# Reshaping a minibinder for a FaeA/PapI family regulator

A leucine on a loop stands out at this site on the FaeA/PapI family transcriptional regulator from Enterobacter. In the starting 79-residue minibinder, helices 1 and 3 both reach it while lying across the target's neighbouring helices. All structures and binding outcomes here come from computer modelling, and none is measured.

Target sequence: MKNDEEQALLVVLQSLASQTLRDSWVSTREVADAMDWSIYQARRHLLTLRSAGLILSRQKGKGRHNALEWRVVA

Starting binder: SLSPAERARLLRRYLARGRDFVAEVRRLRREGRHVDVGPLSRRYARLLPESRRLRSLGRIAERNFRRLERELREEIAAQ

The two are predicted to dock like this:
Amino acid sequence: MKNDEEQALLVVLQSLASQTLRDSWVSTREVADAMDWSIYQARRHLLTLRSAGLILSRQKGKGRHNALEWRVVA
Amino acid sequence: SLSPAERARLLRRYLARGRDFVAEVRRLRREGRHVDVGPLSRRYARLLPESRRLRSLGRIAERNFRRLERELREEIAAQ
């Protein structure tokens, strides 16, 4: 990973994983807010990290309208 | 406005207070002392001075502390 933005995002997600008692999942919106990105930018960076095998995604609930959540691979 | 790297560094410092909070709760319990998780969590969740410029980070950081509170309460209840 050579993109500074994606590296910073990875550091954030790794920090969350190391500091919780259980799996910590964050939404795309929470990432966007934390990084001062649009939802579109946040989603793009998250998808890049996922395609590289560095993070996982899940649907928070049922149906098409639920936000994706993300965490680092254990 | 801060760069992504600067935001990540501040958020990591803020999240490290979560680690300190968990350690303090567990220490007090090992000593047999009563722990009021809510007030203690709020004390540890106060933002560092430089983090005030990053109020948008508060949602992920606040959610982390609320999650830690919930998990610790469950741990305590499961004794």
């Amino acid at each position: 990973m050579k993109n500074d933005e994606e590296q910073a995002l990875l550091v954030v997600l790794q920090s969350l994983a190391s500091q919780t008692l259980r799996d910590s999942w964050v939404s795309t919106r929470e990432v966007a807010d934390a990084m001062d990105w649009s939802i579109y930018q946040a989603r793009r960076h998250l998808l890049t990290l996922r395609s590289a095998g560095l993070i996982l995604s899940r649907q928070k609930g049922k149906g098409r309208h639920n936000a994706l959540e993300w965490r680092v691979v254990a | 406005s801060l760069s992504p790297a600067e935001r990540a560094r501040l958020l990591r410092r803020y999240l490290a207070r979560g680690r300190d909070f968990v350690a303090e709760v567990r220490r007090l319990r090992r000593e047999g002392r009563h722990v009021d998780v809510g007030p203690l969590s709020r004390r540890y969740a106060r933002l560092l001075p430089e983090s005030r410029r990053l109020r948008s980070l508060g949602r992920i950081a606040e959610r982390n502390f609320r999650r830690l509170e919930r998990e610790l309460r469950e741990e305590i209840a499961a004794q």

Each round makes replacements in the reference, the best binder so far, and is compared with it. Replacements are carried forward only where stated.

## Round 1: Leu11→Met, Leu15→Ile, Glu71→Thr

Binder Leu11 rests on target Val12, Leu15 meets target Ser15, Leu16 and Gln19, and Glu71 hydrogen-bonds to the backbone of the target's loop leucine, Leu21. What happens when all three change?

Prediction: The variant is far less likely to bind, by the model, and has no reliable placement. Altered hydrophobic shapes or threonine's short reach could be responsible.

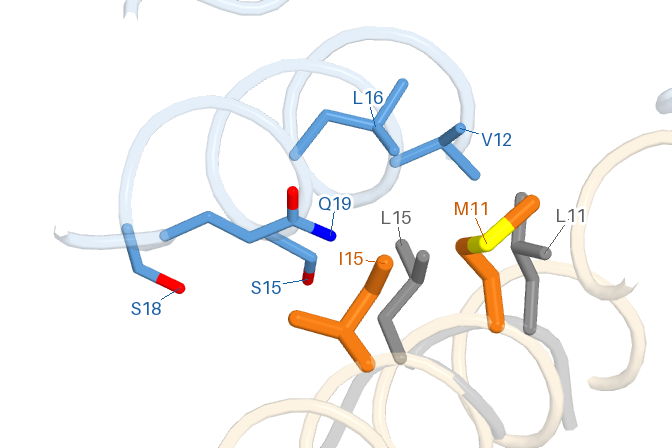
Leu15→Ile and Leu11→Met, with old side chains gray, new ones orange, and target residues including Val12, Leu16 and Gln19 blue. Dashes in these pictures mark polar contacts in a single prediction; only those that persist from model to model count as bonds in the text.

## Round 2: Glu71→Gln, Glu74→Arg

Binder Glu71 lies against target Leu21 and Arg22, and Glu74 forms a salt bridge with that arginine. How does a more positive pair fare?

Prediction: It underperforms badly in silico, leaving its position uncertain. Removing both acids and adding an arginine probably turns attraction to target Arg22 into repulsion.

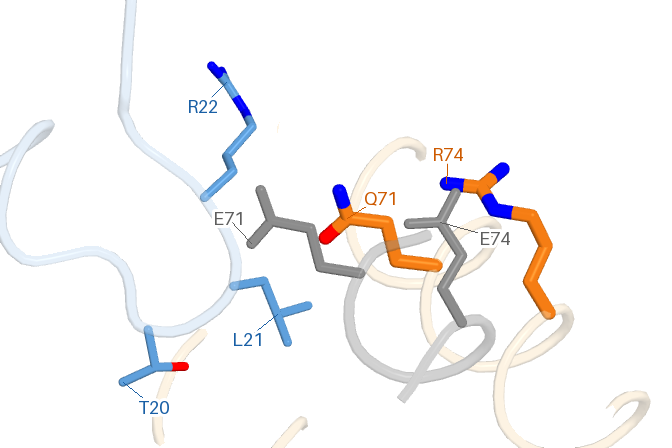
Glu71→Gln and Glu74→Arg beside target Thr20, Leu21 and Arg22.

## Round 3: Ala8→Phe, Leu57→Gln, Glu71→Trp

Binder Ala8 sits against the target's Ala8 and Val11, Leu57 grazes target Ala34, and Glu71 holds the target loop. What do two aromatic side chains and an amide do?

Prediction: Binding becomes much less likely, by the model. No dependable arrangement emerges; the rings may crowd the interface, and tryptophan also removes a negative charge near target Arg22.

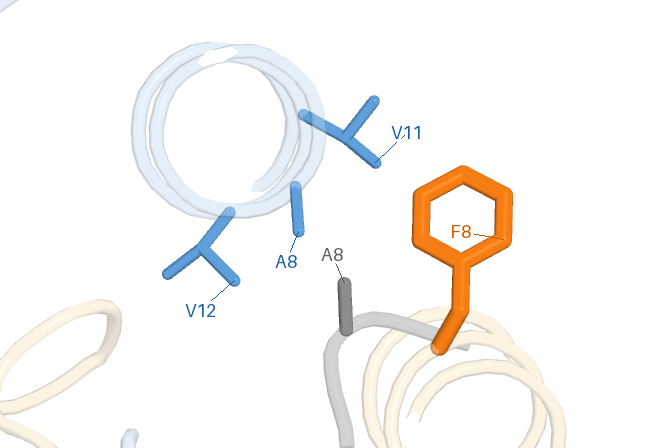
Ala8→Phe overlaid on the reference pose, with target Ala8, Val11 and Val12.

## Round 4: Arg7→Lys, Glu71→Gln

Binder Arg7 hydrogen-bonds to the target's Ala34 backbone, touches its Met35 and forms a salt bridge with its Asp36. Binder Glu71 bonds to the target's Leu21 backbone. Can close chemical relatives stand in?

Prediction: The pair underperforms by a wide margin in silico, and its contacts cannot be trusted. Lysine lacks arginine's broad hydrogen-bonding group and glutamine lacks glutamate's charge; either could matter.

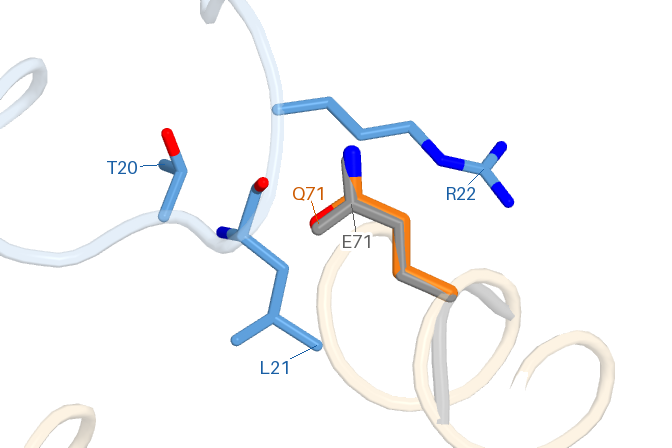
Glu71→Gln overlaid on the reference pose, with target Thr20, Leu21 and Arg22.

## Round 5: Arg26→Glu, Glu62→Arg

Binder Arg26, in helix 1, only brushes target Leu21, while Glu62, in helix 3, has no lasting target contact. What follows from exchanging their charges?

Prediction: This variant outperforms the reference in silico and takes its place, carrying both replacements forward. Neither new residue steadily touches the target, so direct contacts do not explain the gain.

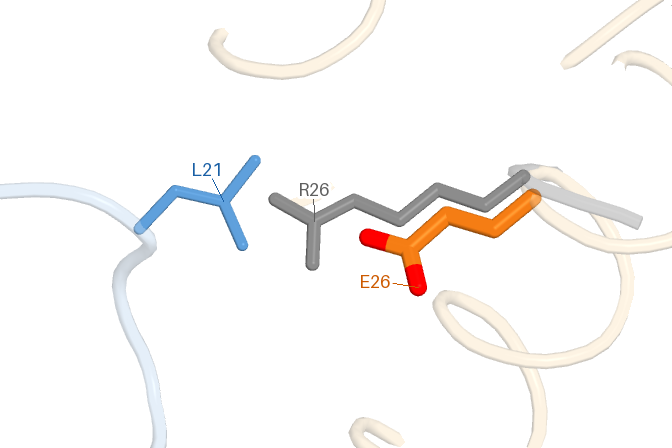
Arg26→Glu with target Leu21.

## Round 6: Arg7→Lys, Glu71→Gln

In the new reference, binder Arg7 still meets target Ala34, Met35 and Asp36, and Glu71 has an added hydrogen bond to target Thr20. Does this pair of replacements behave differently here?

Prediction: Again the variant is far less likely to bind, by the model, and cannot be placed reliably. The repeat suggests that at least one original side chain is hard to mimic.

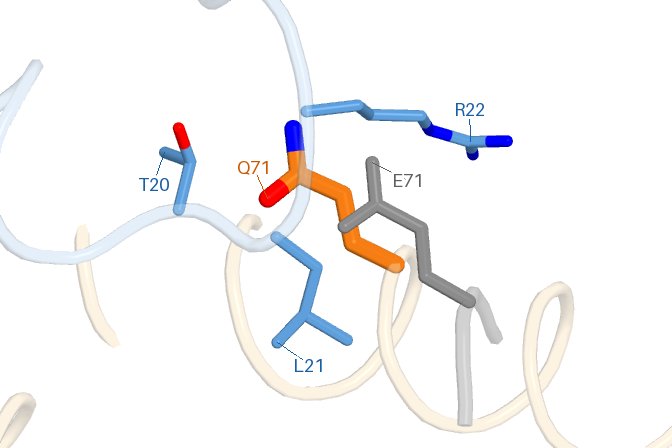
Glu71→Gln near target Thr20, Leu21 and Arg22.

## Round 7: Leu15→Ile, Asn64→Thr

Binder Leu15 lies against target Ser15 and Leu16, and Asn64 skims target Gln19. What if both side chains branch closer to the backbone?

Prediction: In silico, the design underperforms heavily. Ile15 meets target Leu16 and Gln19 but not Ser15, Thr64 grazes target Leu16, and binder Arg12 gains target Val11. Such branching suits helices less well, which may add to the cost of the shifted fit.

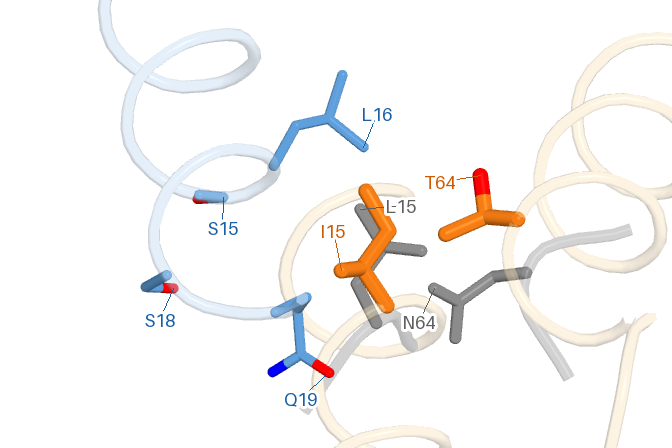
Leu15→Ile and Asn64→Thr among target Ser15, Leu16, Ser18 and Gln19.

## Round 8: Leu11→Val, Ile60→Ala

Binder Leu11 covers target Val12, and Ile60 covers target Asp33 and Ala34. What is the effect of trimming both?

Prediction: The trimmed binder is much less likely to bind, by the model. It has no clear placement, perhaps because the smaller side chains leave gaps in the hydrophobic contact.

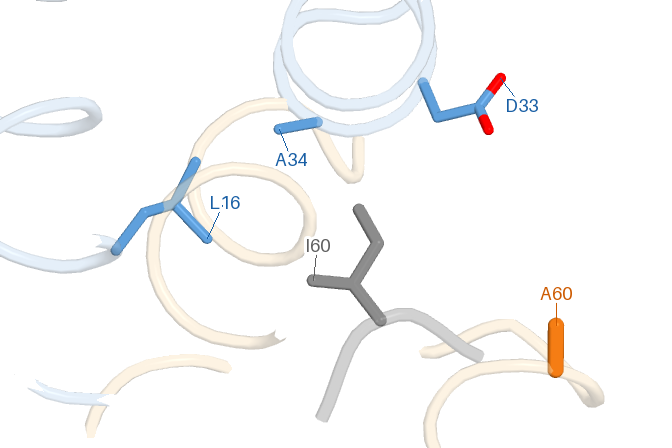
Ile60→Ala overlaid on the reference pose, with target Leu16, Asp33 and Ala34.

## Round 9: Ala8→Tyr, Leu57→Met

Binder Ala8 faces target Ala8 and Val11, while Leu57 just reaches target Ala34. How do a phenol ring and a flexible chain compare?

Prediction: They greatly underperform in silico, with no convincing complex. Taken with round 3, this hints at limited room at binder position 8, although Leu57 changes both times too.

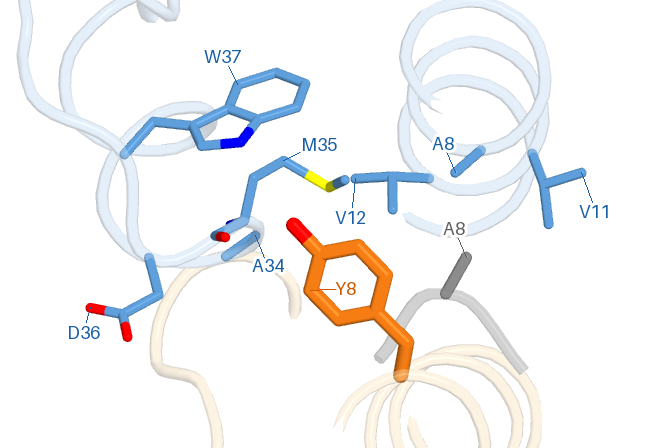
Ala8→Tyr overlaid on the reference pose, with target residues including Ala8, Val11 and Val12.

## Round 10: Arg7→Ala, Leu15→Ile

Binder Arg7 spans target Ala34 to Asp36, and Leu15 touches target Ser15 and Leu16. How does the design respond to these helix 1 replacements?

Prediction: By the model, binding is far less likely, and the interface is unresolved. Alanine cannot supply arginine's side-chain hydrogen bond, and isoleucine may again fit poorly.

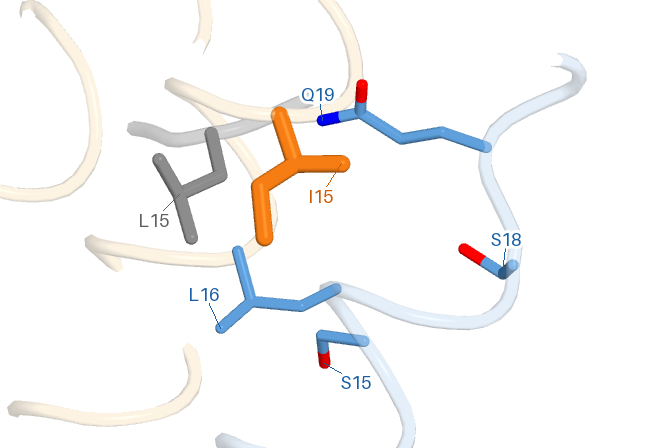
Leu15→Ile beside target Ser15, Leu16, Ser18 and Gln19.

## Round 11: Asn64→Gly, Arg67→Lys, Glu74→Phe

Binder Asn64 lightly contacts target Gln19, while Arg67 and Glu74 form salt bridges with target Glu30 and Arg22, respectively. What comes of changing this face of helix 3?

Prediction: The result underperforms severely in silico and lacks a trustworthy placement. Phenylalanine cannot form a salt bridge and glycine may loosen the helix, but the effects cannot be separated.

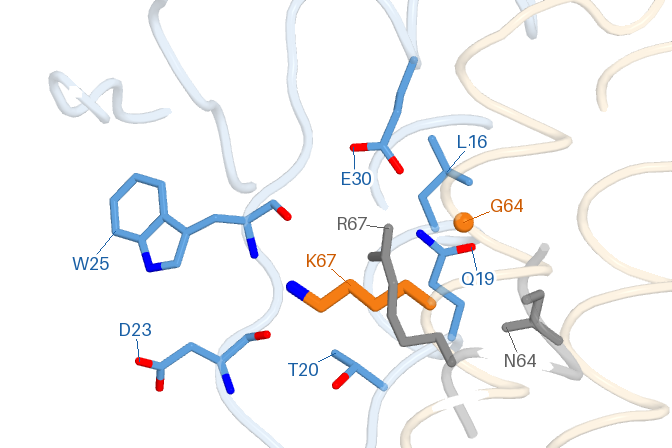
Arg67→Lys and Asn64→Gly overlaid on the reference pose, with target residues including Gln19, Thr20 and Glu30.

## Round 12: Arg7→Tyr, Leu68→Tyr

Binder Arg7 bonds to the backbone of target Ala34, and Leu68 leans on target Thr20. Do tyrosines suit these positions?

Prediction: Together they make binding much less likely, by the model. Without a reliable structure, losing arginine's charge near target Asp36 is only a plausible cause.

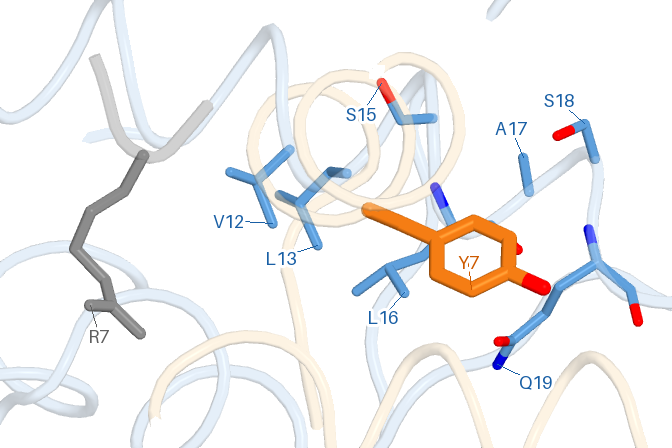
Arg7→Tyr overlaid on the reference pose, with target residues including Val12, Ser15 and Leu16.

## Round 13: Pro4→Lys, Arg12→His, Leu57→Glu

Binder Pro4 touches target Glu5, Arg12 touches target Ser15, and Leu57 brushes target Ala34. What does redistributing charge here do?

Prediction: The variant strongly underperforms in silico, and its contacts remain unclear. One possibility is that Glu57 sits unfavorably close to target Asp33 and Asp36.

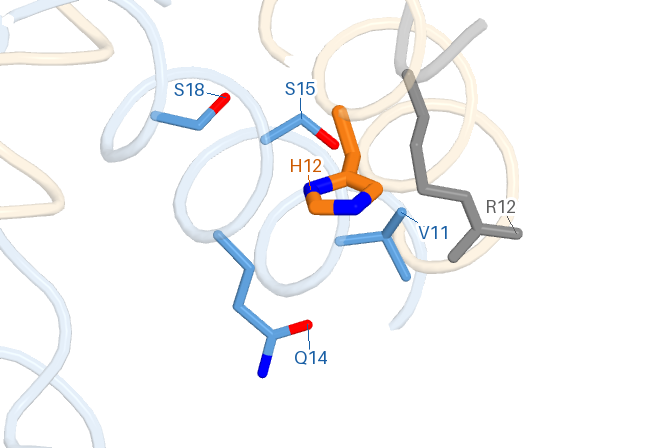
Arg12→His overlaid on the reference pose, with target Val11, Gln14, Ser15 and Ser18.

## Round 14: Leu54→Ser, Leu68→Tyr

Binder Leu54 lies in a loop without persistent target contact, and Leu68 meets target Thr20. How does tyrosine fare alongside a more polar loop?

Prediction: This design is more likely to bind, by the model, and becomes the reference. Tyr68 hydrogen-bonds to the target's Ser18 backbone and lies along its Gln19, Thr20 and Leu21. Binder Arg67 gains target Gln19 and Thr20, while Arg12 loses target Ser15. Wider coverage of the target loop may help, though Ser54, still without steady contact, could act indirectly. Arg7→Tyr now looks the likelier problem in round 12.

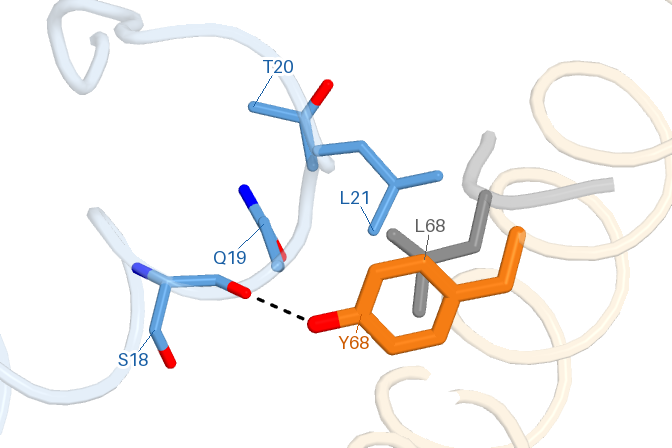
Leu68→Tyr with target Ser18, Gln19, Thr20 and Leu21.

## Round 15: Pro4→Val, Arg67→Ile, Leu72→His

Binder Pro4 meets target Glu5, Arg67 meets target Gln19 and Thr20, and Leu72 rests against target Leu21. What happens with this combination?

Prediction: It falls far behind in silico, with no credible placement. Histidine may be a poor partner for the loop leucine, and isoleucine lacks arginine's reach.

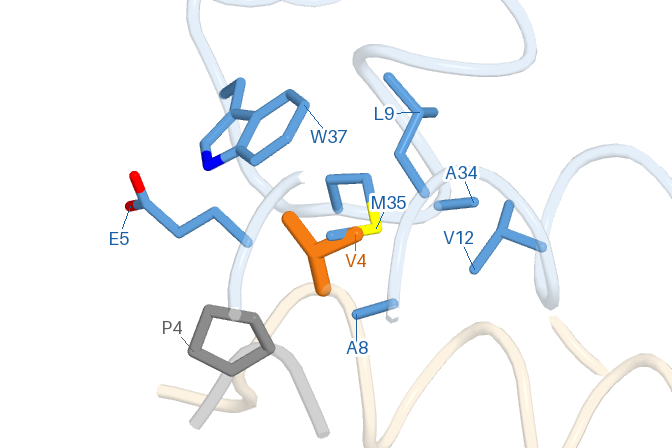
Pro4→Val overlaid on the reference pose, with target residues including Glu5, Ala8 and Leu9.

## Round 16: Leu48→Phe, Glu50→Arg, Tyr68→Leu

Binder loop residues Leu48 and Glu50 make no regular target contact, while Tyr68 spans target Ser18 to Leu21. What if the binder loop changes and leucine returns?

Prediction: The variant outperforms in silico, and all three replacements are kept. Leu68 retains target Gln19, Thr20 and Leu21 without tyrosine's hydrogen bond. Binder Arg19 now bonds to the target's Ser18 backbone, and Leu15 gains a backbone hydrogen bond to target Gln19. Binder Leu11, Leu57 and Arg67 lose packing against target Leu16, Ala34 and Gln19, respectively. Phe48 and Arg50 have no steady target contact, so any benefit from them is presumably indirect.

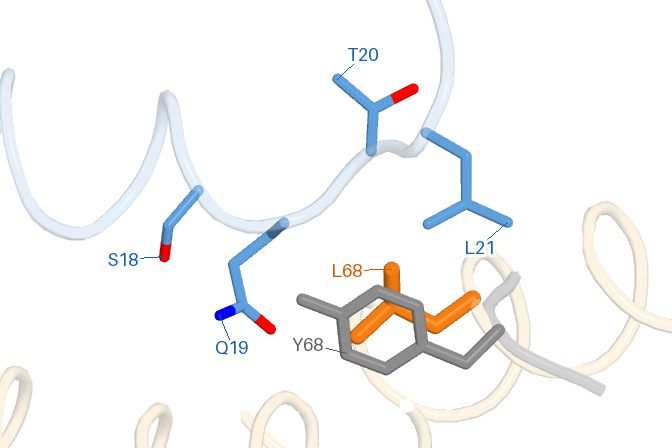
Tyr68→Leu with target Ser18, Gln19, Thr20 and Leu21.

## The resulting design

The round 16 design is the best overall, with a confidently modelled interface, and it is far more likely to bind than the start, by the model. It carries Arg26→Glu, Leu48→Phe, Glu50→Arg, Leu54→Ser and Glu62→Arg.

Final binder: SLSPAERARLLRRYLARGRDFVAEVERLRREGRHVDVGPLSRRYARLFPRSRRSRSLGRIARRNFRRLERELREEIAAQ

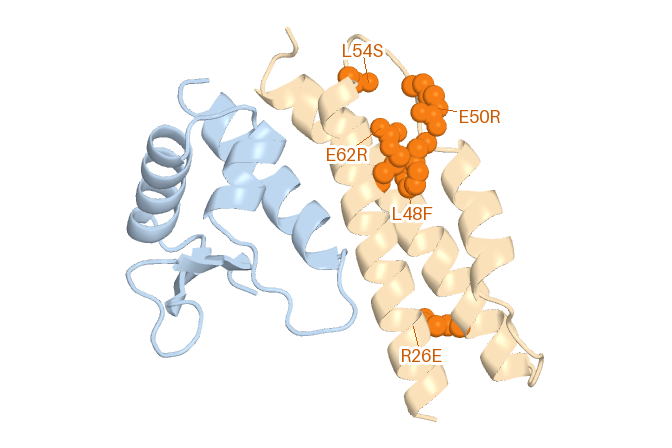
The final complex, with the target pale blue, the binder pale orange and side chains that differ from the start as orange spheres.

## What this target wants from a binder

Every round combines replacements, so preferences at single positions are inferences. Along the target's helices, the predictions favor a small residue at binder position 8, leucines at 11 and 15, a substantial hydrophobic side chain at 60, and arginine at 7 to reach target Ala34 through Asp36.

At the target loop, they favor surrounding Leu21 with binder Val22, Leu72 and either leucine or tyrosine at 68. Binder Glu71 bonds to the loop, Glu74 and Glu75 pair with target Arg22, and binder Arg63 and Arg67 complement target Asp33 and Glu30 nearby.

The predictions discourage aromatic bulk at binder position 8, isoleucine at 15, shrinking 11 and 60 together, replacing Arg7, and removing the acids at 71 and 74. They favor preserving these contacts and exploring positions outside the interface, where all the lasting replacements lie, even though direct contacts do not explain their benefit.